Side-chain changes in an antibody against a bacterial plasmid maintenance system killer protein

The binder, an antibody Fv, covered a largely helical surface of the plasmid maintenance system killer protein, where hydrophobic side chains lay among charged ones. All structures and binding outcomes here were predictions from modelled complexes, not measurements.

Target sequence: MIKNIVGKITKDIAGKGTSKKFPKKLNDRAIFILMALSDVNDFKDLKKICEPPSLKIHKLKGSMKDYWSITIQKPWCIIFKYHRGDFIDVEIGDYHD

Starting binder: VH: QVQLVQSGAEVKKPGSSVKVSCKASGGDYDLYSLSWVRQAPGQGLEWMGWIRLANGKTNYAQKFQGRVIITADESSNTAYMELNSLKSEDTAVYYCAKLTFFINFDGKTRYTMILEIWGQGTMVTVSS VL: DIVLTQTPLSLPVSLGDQASISCRSSQSLVDSDGNTWLHWYLQKPGQSPKLLIYKASNRASGVPDRFSGSGSGTDFTLKISRVEAEDLGVYFCSQSYQTFTTTFGAGTKLELK

Folding the sequences together gives this model.
Amino acid sequence: MIKNIVGKITKDIAGKGTSKKFPKKLNDRAIFILMALSDVNDFKDLKKICEPPSLKIHKLKGSMKDYWSITIQKPWCIIFKYHRGDFIDVEIGDYHD
Amino acid sequence: QVQLVQSGAEVKKPGSSVKVSCKASGGDYDLYSLSWVRQAPGQGLEWMGWIRLANGKTNYAQKFQGRVIITADESSNTAYMELNSLKSEDTAVYYCAKLTFFINFDGKTRYTMILEIWGQGTMVTVSS
Amino acid sequence: DIVLTQTPLSLPVSLGDQASISCRSSQSLVDSDGNTWLHWYLQKPGQSPKLLIYKASNRASGVPDRFSGSGSGTDFTLKISRVEAEDLGVYFCSQSYQTFTTTFGAGTKLELK
């Protein structure tokens, strides 16, 4: 279950379906990932849904070691913390590669 | 842009089944959620159910529970609606439509569903 | 279950008239954030339904600004400031407040006098 979301892009995509700072062609993919995070009760179920290679899920390292990342499409991803069935600080962001 | 193209008109006898197809093009098929809506001649719209294509999860309107089966075939980017035990009252145009979701976090997660993109419709006639 | 009642069922107009269509819900469609989960569709003769207005007042892409939606709580109105020939057809209100479901009003036919 998503406990909270972070940032204007995330709030706009979830609540309005679009954001000025986010590529419109990626709206459906971002919404799909947010729905998956909202619907699953177990992290194993999320991995099954993200098993198609296009969604690539992995754990972050270093100062972000408590975070997971799901790739929307480079450089865009969704990051979050996971605790006991809950997704915390869920955020859409970009990473420059 | 997403486009939905449905199978052609069908004529069926009472007691038989019909399976209507809806082929999607544009965008990523696995990301879609599709709904089925029917309209009897001169009547309003009836929502029948939806499917989430990524995991095959369905939700059916209570009126159609037990008679409708909604499925999907990823290899052909096609969803199907099968309606069993047909009666003359099932004569209608059957539409598929792509769901657009909004997600609200107002103490609980809430999904708002709109039917933004519609197929052309498939006439199913059940004649005795 | 949420029931939507549309009035009138038939609305005869002349081209250039203002038109007003009502939809009443059996319960509030407003969530705790103030979002309203009432939508409008237009079905032109011989065509599939098309989304017109979503969340009470937001025009869908390509919808002319002569269409406006208003209302909150249980009472909703769709207005057309100047009816054109392409506006003729059946207007349906719809709700998506109920989790994982949607329902439609019976429709209002906008037709020439």

HC and LC mark the binder's heavy and light chains, each numbered sequentially. Residues without either label belong to the target.

Initially, CDR-H1 and CDR-H2 flanked Phe32, while CDR-H3 covered Met35 and reached Ile2 and Ile5. Salt bridges joined HC Asp28 to Arg29, HC Arg52 to Asp39, and HC Lys98 to the target's Asp28. LC Lys55 hydrogen-bonded to the Gly15 backbone. Each variant was compared with its parent, the best design up to then.

In predicted binding, HC p.Leu31Ile with HC p.Phe105Tyr was a step backward from the parent. HC Leu31, in CDR-H1, had rested against Arg29 and Phe32, and HC Phe105, in CDR-H3, against Ile2 and Ile5. The variant could not be placed reliably. A hydroxyl may have suited those isoleucines poorly, but the pair did not separate the two effects.

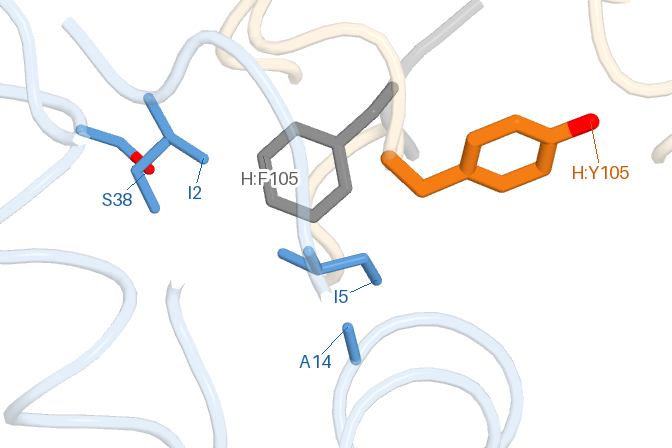
HC p.Phe105Tyr near Ile2 and Ile5, laid onto the parent's pose, with the old side chain gray, the new one orange and target residues blue. These views use one predicted model apiece and draw its polar contacts as dashes; the text follows the consensus of the predictions, so the two can differ.

Computationally, the binder carrying HC p.Ile103Val bound less favorably than the parent. This CDR-H3 isoleucine had lain against Leu34 and Met35, its backbone hydrogen-bonded to that of Ala14. No dependable pose emerged with valine, which is one carbon shorter and perhaps underfilled the site.

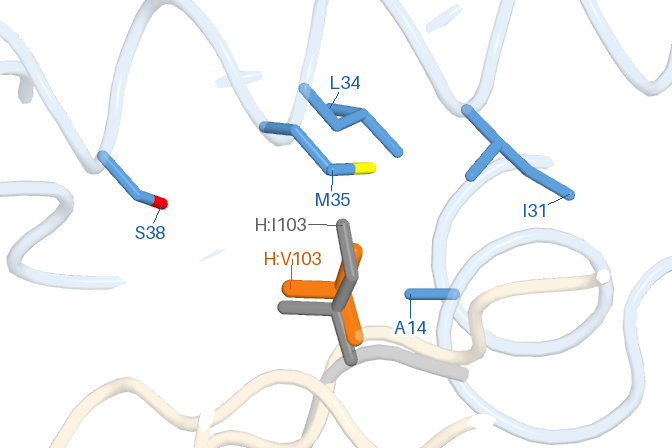
HC p.Ile103Val with Ala14, Leu34 and Met35.

HC p.Phe101Leu with HC p.Tyr111Leu was predicted to reduce affinity. Both CDR-H3 rings had contacted Met35, and the tyrosine had also hydrogen-bonded to its backbone and to Asp39. Leucine offers neither an aromatic face nor a hydroxyl, so either loss could have mattered. The new pose was uncertain.

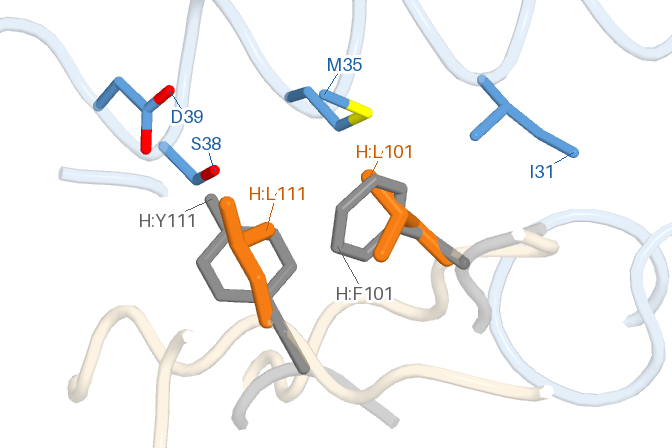
HC p.Phe101Leu and HC p.Tyr111Leu with Met35 and Asp39.

Introduced alone, HC p.Leu31Ile roughly preserved predicted binding. Isoleucine kept the contacts with Arg29 and Phe32 and added the target's Asp28, while HC Tyr111 lost its hydrogen bond to the Met35 backbone. This tolerance made HC p.Phe105Tyr the likelier cause of the earlier setback. The starting design remained the parent.

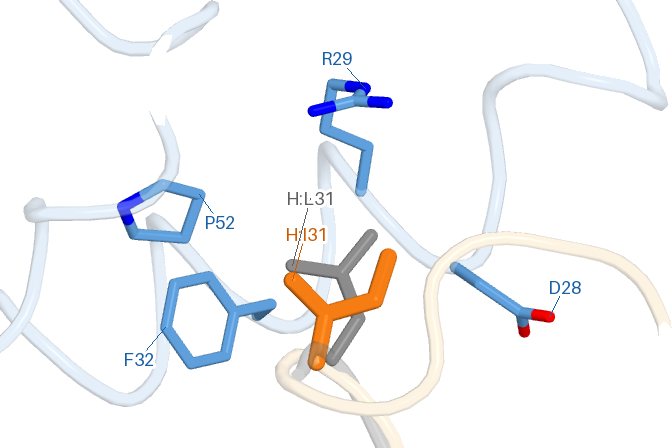
HC p.Leu31Ile with the target's Asp28, Arg29 and Phe32.

With HC p.Asp28Tyr and HC p.Tyr111Met in place, the binder was expected to bind worse. The former removed the CDR-H1 charge that paired with Arg29, and the latter removed the hydroxyl that bonded to Asp39. The pose was too uncertain to read, and neither mutation could be singled out.

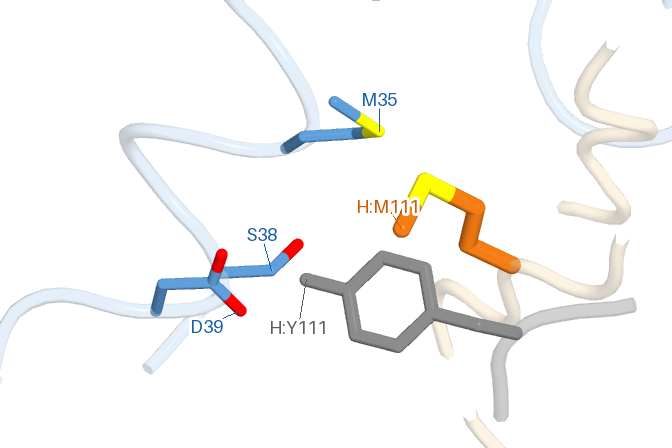
HC p.Tyr111Met near Met35 and Asp39, laid onto the parent's pose.

HC p.Arg52Lys was a loss in predicted binding. The CDR-H2 arginine had formed a salt bridge with Asp39, whereas the lysine variant had no reliable placement. Since the charge was retained, arginine's reach or its flat guanidinium group probably mattered.

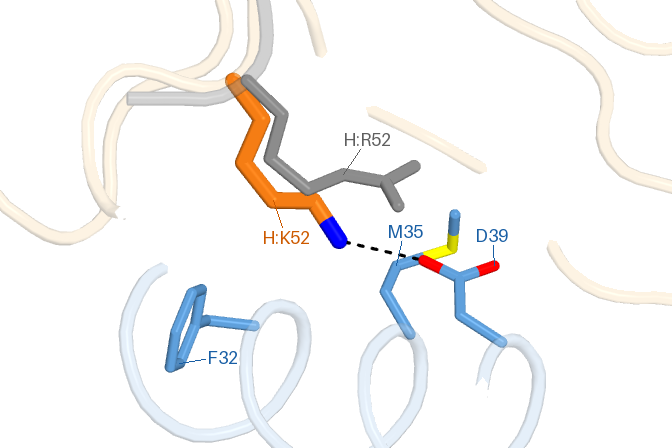
HC p.Arg52Lys with Phe32, Met35 and Asp39.

In the models, the binder carrying HC p.Asp30Leu and HC p.Leu31Phe bound far more favorably than the parent. HC Asp30 had grazed Phe32, and its replacement only grazed Pro53. HC Phe31, however, kept Arg29 and Phe32 and extended to the target's Asp28, Pro53 and Leu55, suggesting that the ring filled a site leucine had only partly occupied. Nearby, HC Tyr32 gained the target's Asp28 and HC Asn55 gained Phe32, although HC Phe102 left Gly17 and HC Tyr111 lost its bond to the Met35 backbone. The gain belonged to the pair, which became the parent.

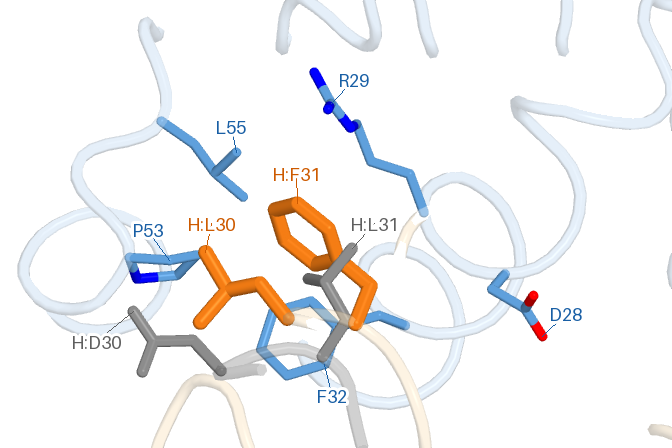
HC p.Asp30Leu and HC p.Leu31Phe with Arg29, Phe32, Pro53 and Leu55.

HC p.Phe31Trp with HC p.Phe102Ile lowered computed affinity. Tryptophan touched the same residues as phenylalanine, so its bulk added no partner. In CDR-H3, HC Phe102 had covered Gly15 and Lys16, but isoleucine reached only Gly15. That loss offered an explanation, though a poorly fitting tryptophan could not be excluded.

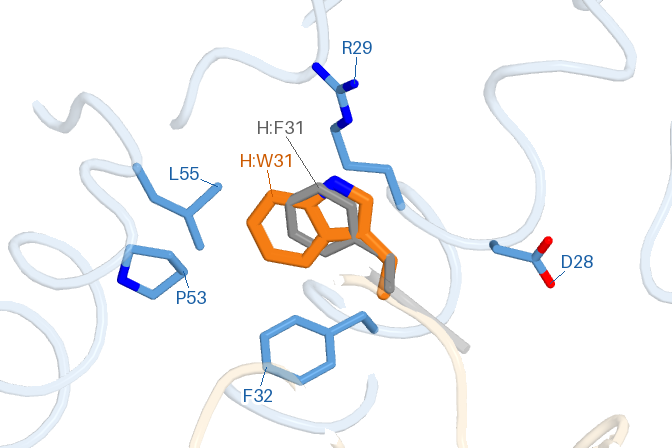
HC p.Phe31Trp with Arg29, Phe32, Pro53 and Leu55.

The HC p.Asn55Asp mutation tightened predicted binding and was carried forward. The CDR-H2 asparagine had leaned on Phe32, which aspartate merely brushed. HC Tyr111 gained packing against Asp39 and lost a hydrogen bond to Ser38. These shifts did not clearly explain the improvement.

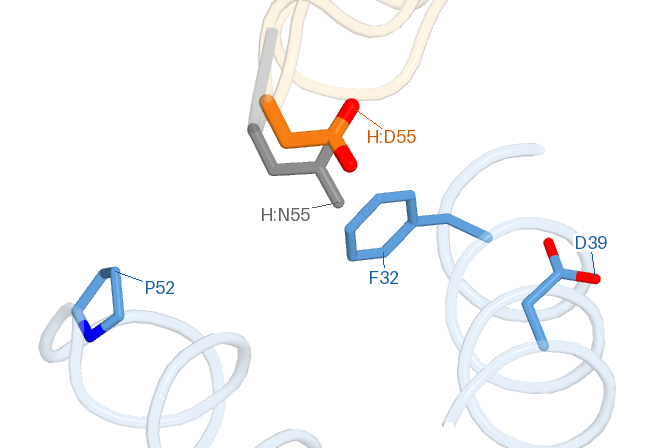
HC p.Asn55Asp with Phe32, Asp39 and Pro52.

With HC p.Tyr29Phe, the binder was expected to bind better, and this variant became the parent. Neither ring made lasting contact with the target, so removing the hydroxyl presumably acted through the shape of CDR-H1. HC Leu30 and HC Ala54 settled against Pro53, and HC Asp55 against Phe32. Meanwhile HC Tyr32 left the target's Asp28, and HC Lys57 lost a salt bridge with Asp39.

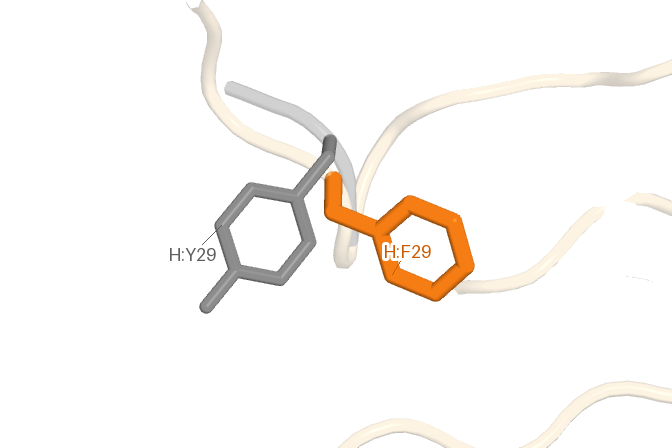
HC p.Tyr29Phe, with no target residue close enough to be drawn.

In terms of predicted binding, HC p.Arg52Ile fell behind the parent. By then the arginine lay against Phe32 rather than pairing with Asp39. Isoleucine also touched Phe32, and HC Lys57 regained its salt bridge, so the contacts did not account for the decline. As with lysine, arginine's length or shape may have been missed.

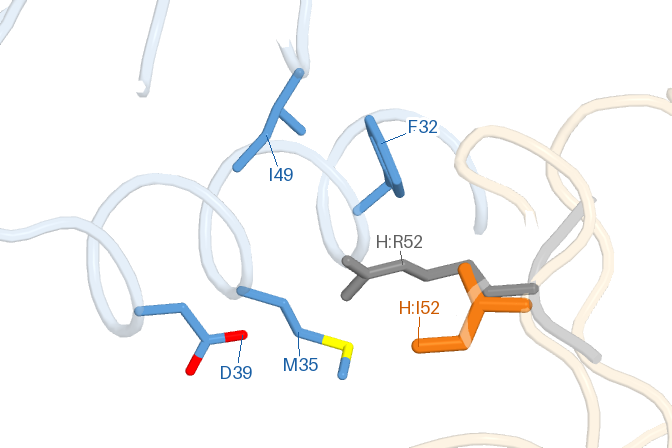
HC p.Arg52Ile with Phe32, Asp39 and Ile49.

Computationally, HC p.Phe31Ile with HC p.Arg52Thr bound far less favorably than the parent. Both original side chains had contacted Phe32, and the ring had also reached Pro53 and Leu55. No trustworthy pose remained. Shortening both together probably stripped too much cover from this patch.

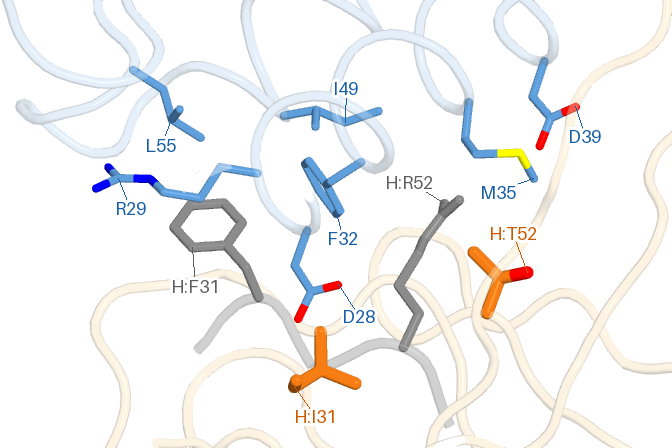
HC p.Phe31Ile and HC p.Arg52Thr with Arg29, Phe32, Asp39 and Leu55.

HC p.Phe31Val was predicted to weaken affinity. Valine retained the ring's other partners but fell short of Leu55, while HC Asp55 lost Phe32 and HC Tyr111 lost packing on Asp39. New contacts from HC Leu30 to Pro52 and HC Arg52 to Ile49, and the returning HC Lys57 salt bridge, did not compensate. This single mutation supported the value of the ring's reach.

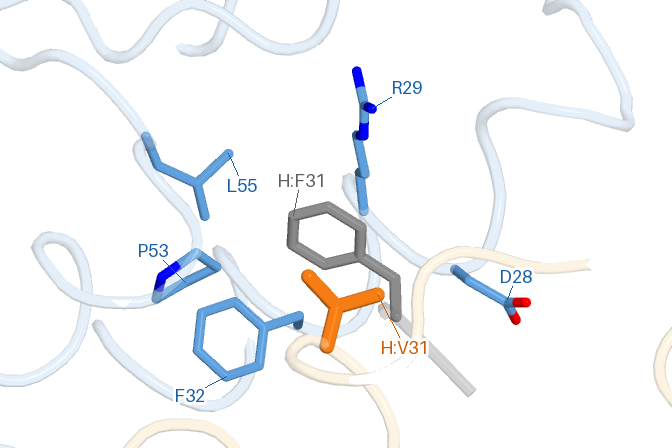
HC p.Phe31Val with Arg29, Phe32, Pro53 and Leu55.

The HC p.Ala54Asp mutation greatly loosened modelled binding. The small CDR-H2 alanine had fitted against Phe32 and Pro53, but aspartate kept only Phe32. HC Leu30 and HC Phe31 also lost Pro53, and HC Asp55 lost Phe32, although HC Thr109 gained Ser38. A larger, charged group on this nonpolar patch probably displaced both loops.

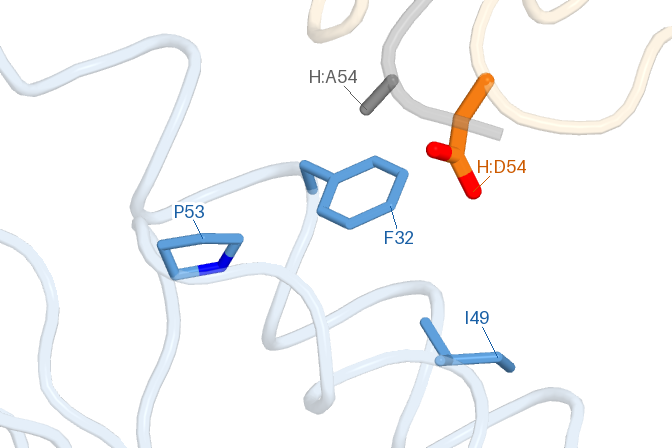
HC p.Ala54Asp with Phe32, Ile49 and Pro53.

With HC p.Tyr111Ser, the binder was expected to bind less well. Tyrosine had spanned Met35, Ser38 and Asp39 and hydrogen-bonded to Asp39, whereas serine only bonded to Ser38. HC Arg52 gained Met35 and Ile49, HC Lys57 paired with Asp39, and HC Asp55 left Phe32. Together with the leucine and methionine variants, this suggested that the site needed both ring and hydroxyl.

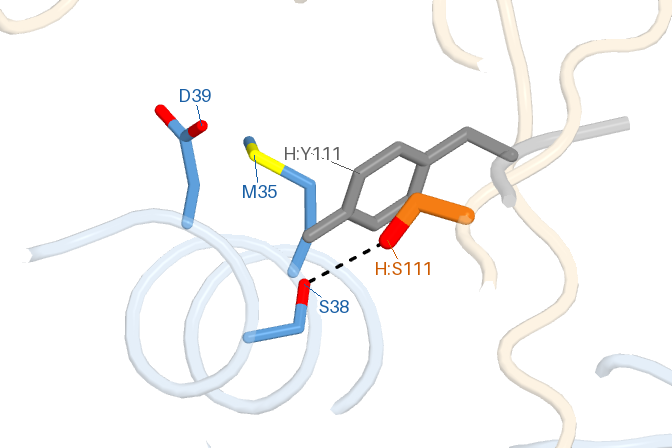
HC p.Tyr111Ser with Met35, Ser38 and Asp39.

The best design carried HC p.Tyr29Phe, p.Asp30Leu, p.Leu31Phe and p.Asn55Asp. It had a confidently modelled interface and was predicted to bind far better than the starting antibody.

Final binder: VH: QVQLVQSGAEVKKPGSSVKVSCKASGGDFLFYSLSWVRQAPGQGLEWMGWIRLADGKTNYAQKFQGRVIITADESSNTAYMELNSLKSEDTAVYYCAKLTFFINFDGKTRYTMILEIWGQGTMVTVSS VL: DIVLTQTPLSLPVSLGDQASISCRSSQSLVDSDGNTWLHWYLQKPGQSPKLLIYKASNRASGVPDRFSGSGSGTDFTLKISRVEAEDLGVYFCSQSYQTFTTTFGAGTKLELK

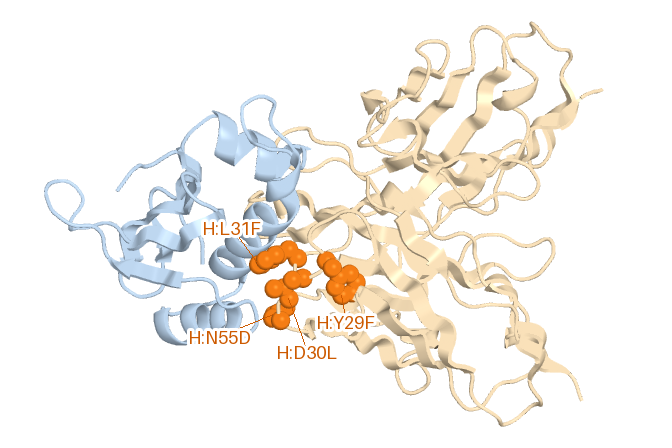
The final complex, with the target pale blue, the binder pale orange and side chains differing from the start as orange spheres.

The predictions favored close nonpolar cover of Phe32, Pro53 and Leu55, with phenylalanine at HC 31, leucine beside it at HC 30 and a small alanine at HC 54. They also favored arginine at HC 52 and, for less evident reasons, phenylalanine at HC 29 and aspartate at HC 55. Around Met35, they preferred isoleucine at HC 103 and tyrosine at HC 111, whose hydroxyl reached Asp39. The phenylalanines at HC 101, 102 and 105 and the HC Asp28 salt bridge to Arg29 appeared worth keeping, though each was changed only in a pair. The changes to avoid were a negative charge at HC 54, a small side chain at HC 31, and shorter replacements at HC 52, 103 or 111, even chemically similar ones.